# Mutating a minibinder against an HD domain-containing protein

The target is an HD domain-containing protein.

Target sequence: MKTDKIRKIEQYAMKKMTQASVHNYMHVSRVRNWALKIAKRERFNDLEIVEAAALLHDIGRSSVQMDNMHGKIGAKMASEYLEKNNFFDEQKIKEIAYAIRNHNSNRKVEGRLPAILRDADMMDLFGAVGIMRCIAWRGSSPEYDSKNIKGETWGAKPSYFDKEIAEGRGTGEYIVDHLNFQISCYDNLNTETAKMFAKPLVEYMKNYILRLECEVVD

Starting binder: SEYDLEDQMEMAEDRRGYLMHALDKVHGLLHTPEGKNSPALKAAKAEVRKQKRETAKTKKALDAALKAQ

Here is the predicted structure of the unmutated complex.
């Protein structure tokens, strides 16, 4: 199943990601697994480039470069690494780099690899993993508004959060608001396969919040 | 110019993420025991101001690149 080149790519990604943060490779590993599941169901045949793209997708975050384009930086680093090691032909390296360049974006892209990678990356916002990541990120914030447990953000769409961020309010004051933001990202999924996989995970997150409400409401 | 249209679009999306990140940090620090007077909150608010400026610059550059199409 895993080839020698994939093992080497994984070791490279692991080294790059753990240098920046001890938790970054765990994310990469989960995204690789989601990307392969989505690709198989979407009947995308070249699973090696799917796995390579997923393993390498965040390496731009390990750069100390000053130019702040993480997708472009990551795509360049991946291209250079893959070319130096002769792991894929030129066209496949371009496909991998294009997917990495565009994984952090809602812009229209061409090709199934970018859509699969974007969806795989977004899967890590959902379910129990999504809740754990939210709490770790927002851990110093209060859990909920005692006057409105689910928050004004309950059921909000991505456009609502785009406006709130642009107007300087972020995703909201409470941990629950950030959970509602993560749930809303379901609407940004690109493939029907990812939507199918994400649906029970998003319902779990909604039920978590409803259970919280039941436990704390007077 | 150093950056083409796709570069400008990526920079705009990156700036949205950085601004969101900085704002989330402010929210967390407002609820620490040190509260509204902490040096950490002052620094986090300064970072929000920086990210707002960079977002505005990136928006302006993107708008210019789109008009040149």
């Amino acid at each position: 199943m895993k080839t020698d080149k994939i093992r080497k790519i994984e070791q490279y990604a692991m080294k790059k990601m753990t240098q920046a943060s001890v938790h970054n490779y765990m994310h990469v590993s989960r995204v690789r697994n989601w990307a392969l599941k989505i690709a198989k169901r979407e009947r995308f045949n070249d699973l090696e480039i799917v796995e390579a793209a997923a393993l390498l997708h965040d390496i731009g975050r390990s750069s100390v470069q000053m130019d702040n384009m993480h997708g472009k930086i990551g795509a360049k680093m991946a291209s250079e690494y893959l070319e130096k090691n002769n792991f894929f032909d030129e066209q496949k390296i371009k496909e991998i780099a294009y997917a990495i360049r565009n994984h952090n974006s809602n812009r229209k892209v061409e090709g199934r690899l970018p859509a699969i990678l974007r969806d795989a990356d977004m899967m890590d916002l959902f379910g129990a993993v999504g809740i754990m990541r939210c709490i770790a990120w927002r851990g110093s914030s209060p859990e909920y508004d005692s006057k409105n447990i689910k928050g004004e953000t309950w059921g909000a769409k991505p456009s609502y959060f785009d406006k709130e961020i642009a107007e300087g309010r972020g995703t909201g004051e409470y941990i629950v608001d950030h959970l509602n933001f993560q749930i809303s990202c379901y609407d940004n999924l690109n493939t029907e396969t990812a939507k199918m996989f994400a649906k029970p995970l998003v319902e779990y997150m909604k039920n978590y919040i409803l259970r919280l409400e039941c436990e704390v409401v007077d | 110019s150093e950056y083409d249209l796709e570069d400008q679009m990526e920079m705009a999306e990156d700036r949205r993420g950085y601004l969101m990140h900085a704002l989330d940090k402010v929210h967390g620090l407002l609820h620490t025991p040190e509260g509204k007077n902490s040096p950490a909150l002052k620094a986090a608010k300064a970072e929000v101001r920086k990210q707002k400026r960079e977002t505005a610059k990136t928006k302006k550059a993107l708008d210019a690149a789109l008009k040149a199409q």

All structures here are computed, and every outcome comes from scoring a predicted interface rather than from measurement.

## R16T and Y18S

The mutant carrying R16T and Y18S ranks worse than the starting design, which remains the incumbent, or best design so far. Both positions lie in the binder's first helix. R16 forms a salt bridge with target D162 and rests against I165, while binder Y18 touches target N68 and hydrogen-bonds to H70. Threonine and serine may be too short to reach these partners, but the mutant cannot be placed reliably on the target, so its contacts are unknown.

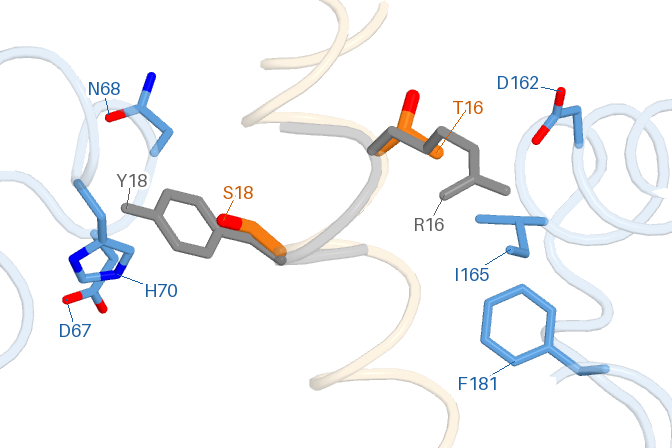
R16T and Y18S are shown with old side chains in gray, new ones in orange, and target residues including N68, H70, D162 and I165 in blue. Dashes in these pictures mark polar contacts in a single prediction; only those that persist from model to model count as bonds in the text.

## D24Y and G28N

Together, D24Y and G28N are predicted to be harmful. In the first helix, D24 pairs with target R138 and hydrogen-bonds to W137 and T171, and the backbone of binder G28 bonds to target S140. The mutant has no dependable pose. Lost charge at position 24 or crowding by either larger side chain could be responsible.

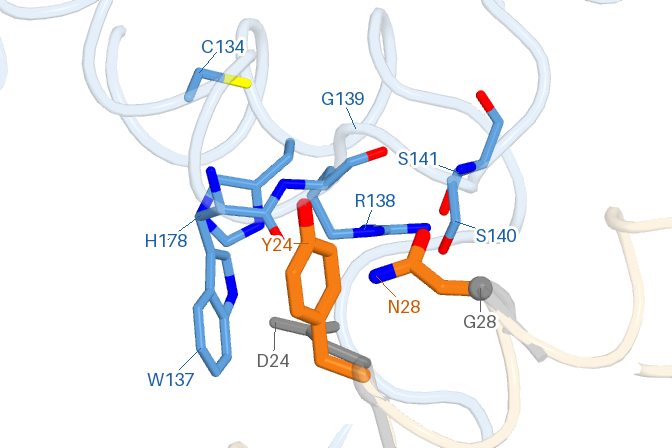
D24Y and G28N are overlaid on the earlier pose beside target W137, R138 and S140.

## H27N and K52M

With H27N and K52M, the design scores far above the incumbent and takes its place. In the first helix, H27 hydrogen-bonds to the backbone of target R169 and touches G172 and E173, whereas N27 has no lasting partner. In the second helix, K52 only grazes target G168, but M52 settles against both I165 and G168.

Methionine's flexible, nonpolar chain plausibly suits that patch better than a charged lysine, although neither mutation is tested alone. The wider interface shifts too. Binder D14, L23 and R49 gain contacts with target H70, R169 and the G168 backbone, respectively, while binder Y18, L19 and M20 lose theirs with target N68, I165 and T171.

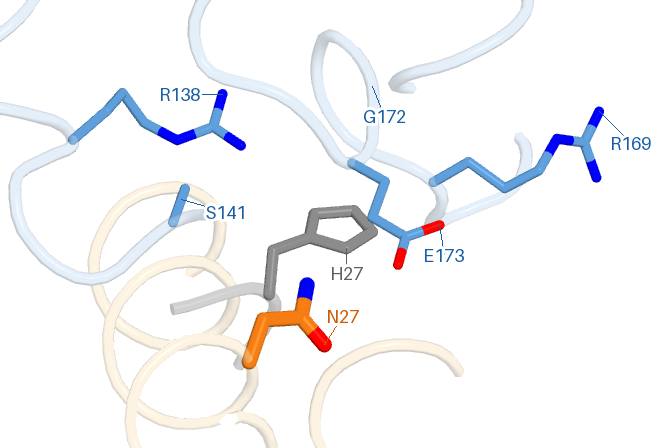
H27N appears with target R169, G172 and E173.

## R16M and D24A

The combination of R16M and D24A outperforms the incumbent in silico and is carried forward. By this stage, binder R16 only leans on target I165, and methionine keeps that contact without bringing a charge to a hydrophobic residue. Binder A24 still touches target R138 but gives up the salt bridge, and binder D14 loses a hydrogen bond to target H70. A better match at position 16 may outweigh these losses.

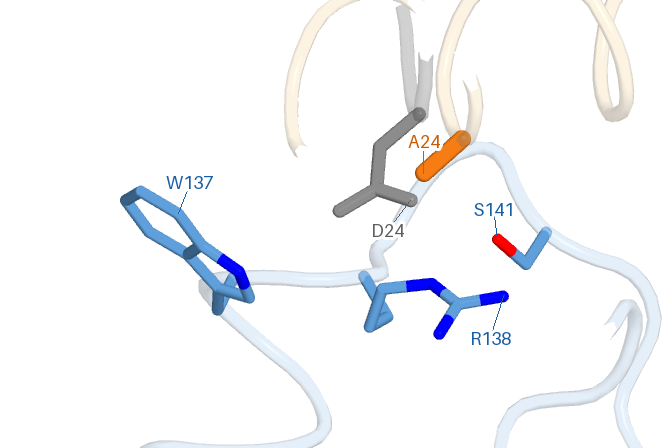
D24A is drawn with target W137, R138 and S141.

## D7S and E10I

Introducing D7S and E10I yields a mutant that comes out behind. Early in the first helix, D7 forms salt bridges with target K72 and R101. Binder E10 also pairs with R101 and hydrogen-bonds to the target backbone at H70, G71 and K72.

In the mutant, S7 only hydrogen-bonds to R101 and I10 merely rests against it. Binder D4 picks up a salt bridge to R101, but this apparently cannot replace two acids suited to a positively charged site.

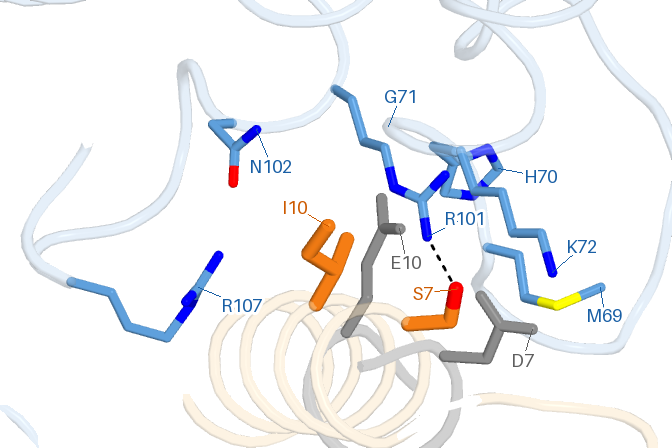
E10I and D7S are shown near target H70, G71, K72 and R101.

## A24D and K59E

The pair A24D and K59E is predicted to be helpful, making this mutant the incumbent. Restoring the binder's aspartate recovers the salt bridge with target R138, and binder E13 and D14 gain hydrogen bonds to the target's N106 backbone and H70. Position 59, in the second helix, has no stable contact with either side chain.

The salt bridge is the likelier explanation, though an indirect effect of E59 is possible. D24A may thus have been a passenger in the earlier improvement.

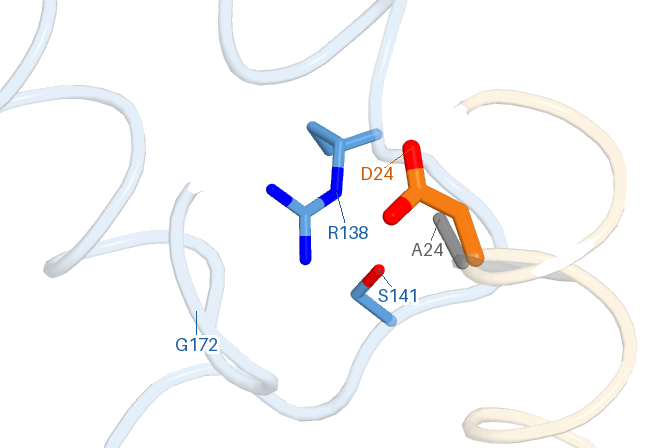
A24D appears beside target R138, S141 and G172.

## H21V and K45N

A mutant with H21V and K45N ranks far worse than the incumbent. Binder H21 lies against target W137, while K45, in the second helix, has no persistent partner. Valine may be a poor substitute for a flat ring next to tryptophan, and both new residues tend to weaken helices. The predicted placement is too uncertain to separate these explanations.

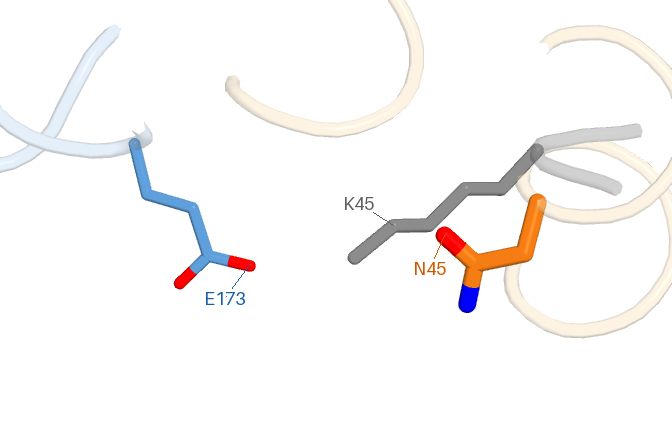
K45N is superimposed on the earlier pose near target E173.

## M11I and L23M

M11I and L23M put the design far behind. In the incumbent's first helix, M11 contacts target M69 and L23 contacts target R169. Both replacements remain hydrophobic, yet no convincing complex emerges. Side-chain shape may matter at one or both sites, but the contacts do not explain so large a drop.

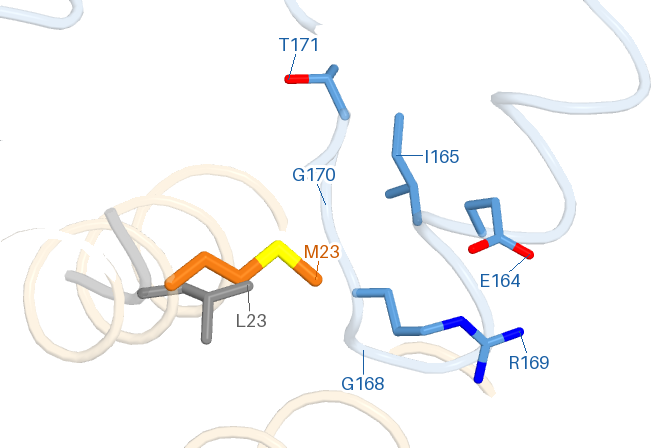
L23M is laid onto the earlier pose beside target G168, R169 and G170.

## E10L and A56V

With E10L and A56V, the mutant scores far below the incumbent. Binder L10 touches target M69 and R101 but cannot reproduce glutamate's salt bridge to R101 or its hydrogen bonds to the G71 and K72 backbone. Binder E13 also loses its salt bridge with target R107, although binder E6 gains one with R101.

In the second helix, V56 meets target A166 just as alanine does. Suspicion therefore falls mainly on position 10, where a hydrocarbon again replaces a carboxylate.

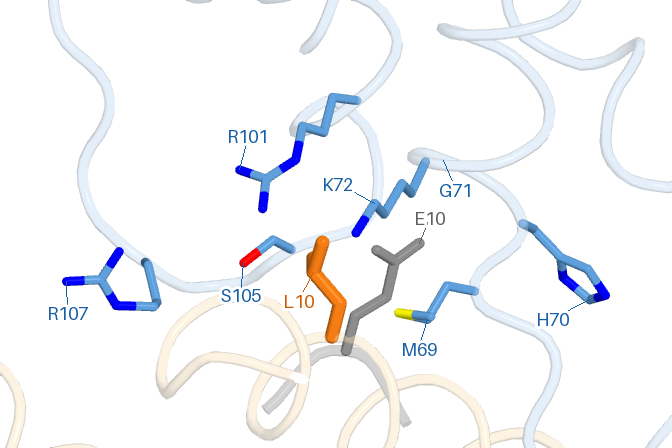
E10L is shown among target M69, G71, K72 and R101.

## K25Y and R53Q

Combining K25Y with R53Q is predicted to be very harmful. K25, in the first helix, only brushes target S140, while R53, in the second, lies against target E167. Glutamine removes a positive charge near that acid, and tyrosine adds bulk at position 25. Either could matter, but there is no trustworthy pose to check.

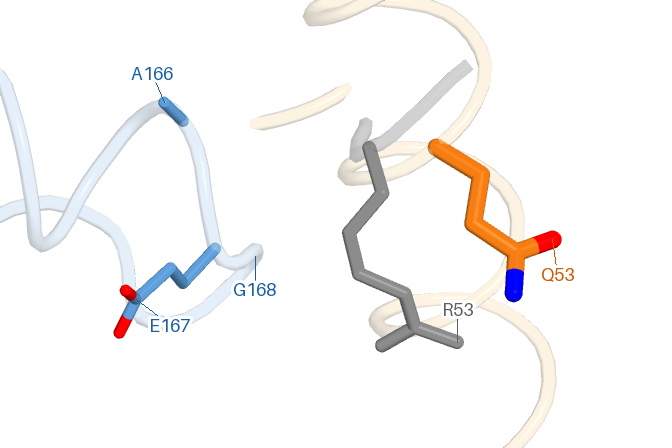
R53Q is overlaid on the earlier pose with target A166, E167 and G168.

## E13Y and R15S

The E13Y and R15S mutant underperforms badly in silico. Binder E13 touches target S105, hydrogen-bonds to the N106 backbone and pairs with R107. Binder R15, also in the first helix, forms a salt bridge with target D67 and meets M66 through packing and a bond between backbones. The mutant's placement is unresolved, perhaps because it removes both charge pairs and puts a bulky ring against a polar loop.

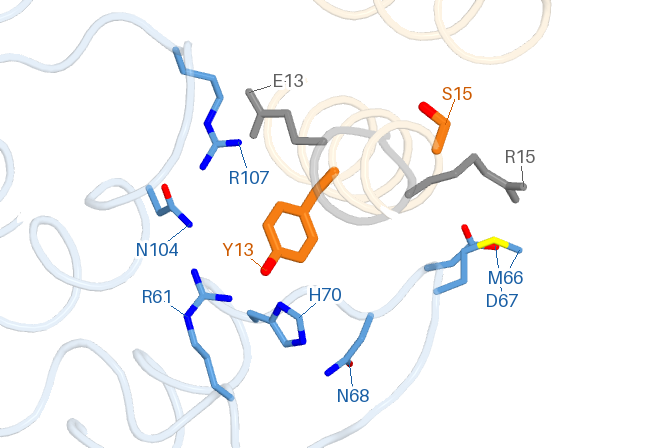
E13Y and R15S are set on the earlier pose near target M66, D67 and R107.

## M9R and Y18N

M9R together with Y18N ranks far worse. In the incumbent, M9 rests on target R107 and Y18 on target M66. Arginine at position 9 could bring like charges together, while asparagine at 18 removes an aromatic surface suited to methionine. Both are inferences, since the prediction settles on no clear arrangement.

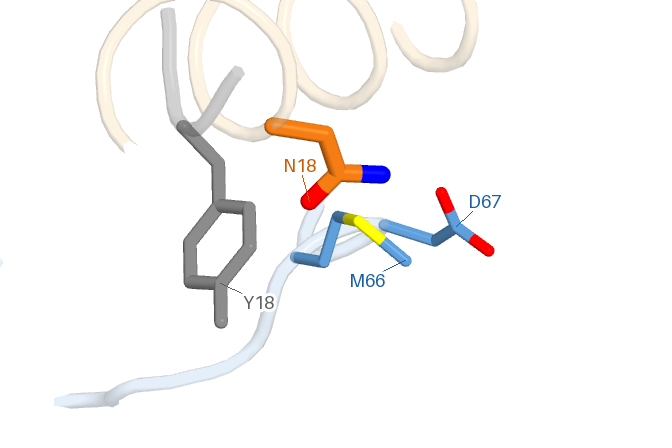
Y18N is superimposed on the earlier pose beside target M66 and D67.

## E10D and R15K

E10D and R15K are predicted to be harmless, scoring about level with the incumbent, which stays. Binder D10 loses glutamate's hydrogen bonds to the target backbone but keeps the contact with M69 and the salt bridge to R101, and adds one to R107. Binder M9 stops touching target R107 and binder E13 loses its salt bridge there, while K15 holds no steady contact.

Comparison with isoleucine and leucine suggests that negative charge matters more than exact length at position 10. The contacts of R15 also seem dispensable, at least in this pairing.

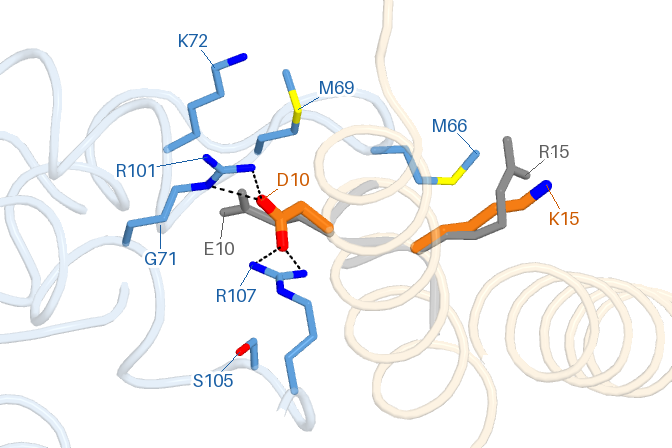
E10D and R15K appear with target M66, M69, R101 and R107.

## R15N and M52K

The mutant bearing R15N and M52K comes out far behind. It cannot be positioned with confidence, whereas the incumbent has R15 on target M66 and D67, and M52 on target G168. Returning to lysine undoes half of an earlier favorable pair, which fits a preference for a nonpolar residue at 52. However, asparagine at 15 removes a charge and may weaken the helix, so the cause remains open.

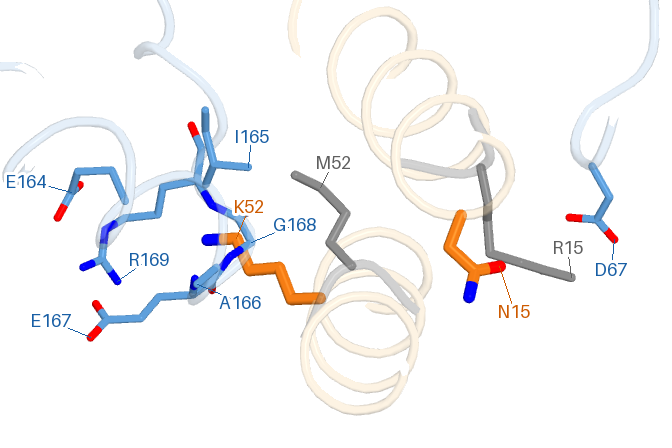
M52K and R15N are laid onto the earlier pose near target D67, I165 and G168.

## E13M and R53K

Pairing E13M with R53K scores far below the incumbent. Methionine cannot reproduce the salt bridge from binder E13 to target R107, while lysine at least preserves the charge of binder R53 beside target E167. Position 13 is thus the more natural suspect, but the modelled complex is unreliable and arginine's shape may also count.

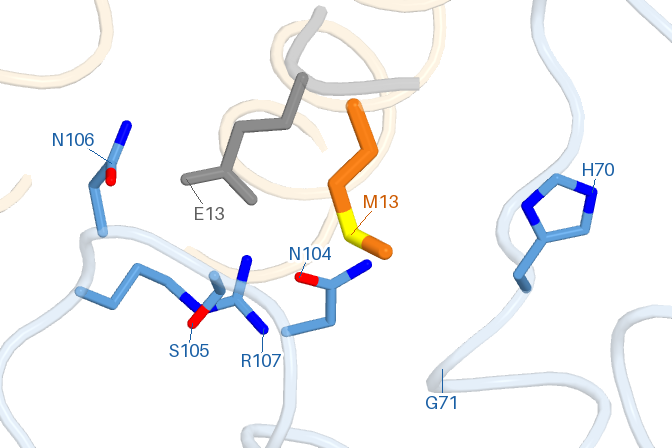
E13M is overlaid on the earlier pose beside target S105, N106 and R107.

## R15S and Y18N

In combination, R15S and Y18N are predicted to be strongly harmful. Binder R15 and Y18 both lie against target M66, and R15 also pairs with target D67. Two short polar residues would probably leave that methionine poorly covered, though no credible pose confirms this. Each mutation has appeared before, but never alone.

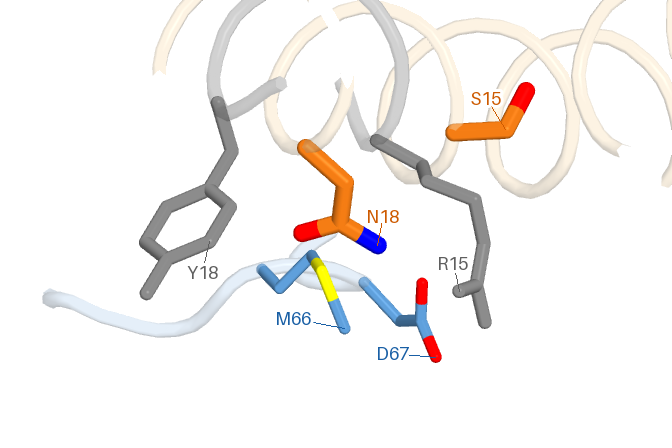
R15S and Y18N are set on the earlier pose with target M66 and D67.

## H31M and M52Q

With H31M and M52Q, the design underperforms by a wide margin in silico. Late in the first helix, H31 touches target P142 and Y174 and hydrogen-bonds to E173, a bond that methionine's side chain cannot donate. Binder Q52 would bring a polar amide toward target G168. Either change could explain why the mutant finds no well-defined position.

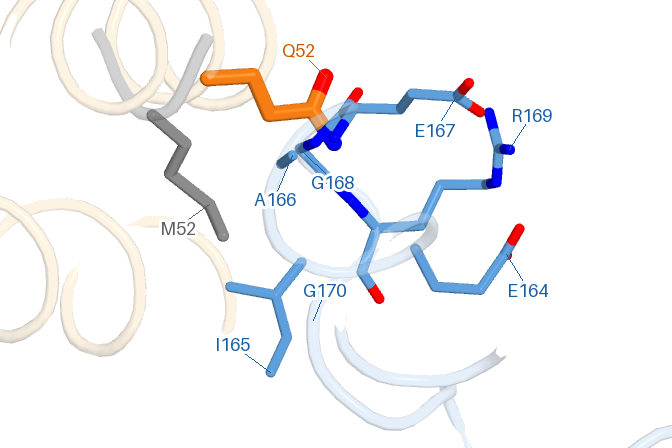
M52Q is superimposed on the earlier pose near target I165, E167 and G168.

## D7A and N27A

The D7A and N27A mutant ranks far worse than the incumbent. Binder D7 contacts target M69 and forms salt bridges with K72 and R101, whereas binder N27 has no consistent partner. Losing the acid is the simpler explanation and agrees with the mutant containing D7S, but the new pose is uncertain and a role for N27 cannot be excluded.

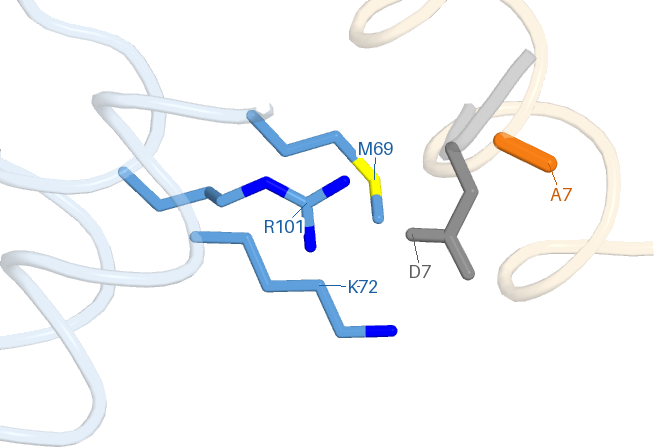
D7A is laid onto the earlier pose beside target M69, K72 and R101.

## The resulting design

The best design overall carries R16M, H27N, K52M and K59E, with position 24 back at its original aspartate. It scores far above the starting binder, and its interface is predicted with confidence.

Final binder: SEYDLEDQMEMAEDRMGYLMHALDKVNGLLHTPEGKNSPALKAAKAEVRKQMRETAKTEKALDAALKAQ

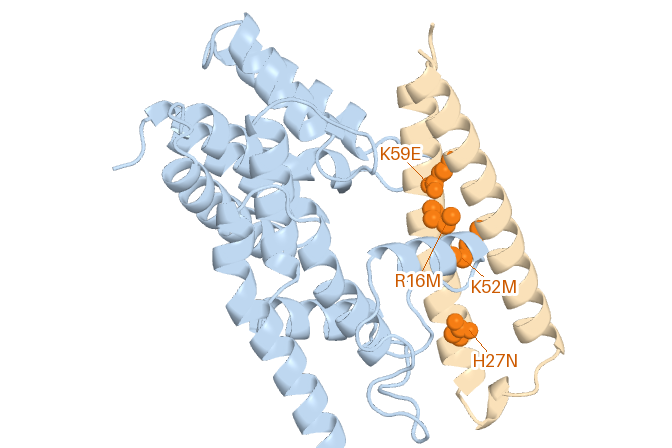
The final complex shows the target in pale blue and the binder in pale orange, with side chains that differ from the start as orange spheres.

## What this target wants from a binder

Because the mutations come in pairs, preferences at single positions are inferred. The predictions most consistently favor acids along the binder's first helix, facing the target's basic residues: D7 with K72 and R101, E10 with R101, E13 with R107, and D24 with R138. Aspartate also appears acceptable at position 10.

They also favor methionine at binder positions 16 and 52, against target I165 and G168. The best model keeps ring-shaped side chains at binder Y18, H21 and H31, which meet target M66, W137 and the P142, E173 and Y174 patch, respectively. Binder M9, M11, L23 and R53 supply further packing, and mutants that alter them fare poorly even when the change looks conservative. At position 15, lysine seems tolerated in place of arginine.

The predictions argue against neutralizing the interface acids, putting short polar residues at 15 and 18, or making position 52 polar or charged.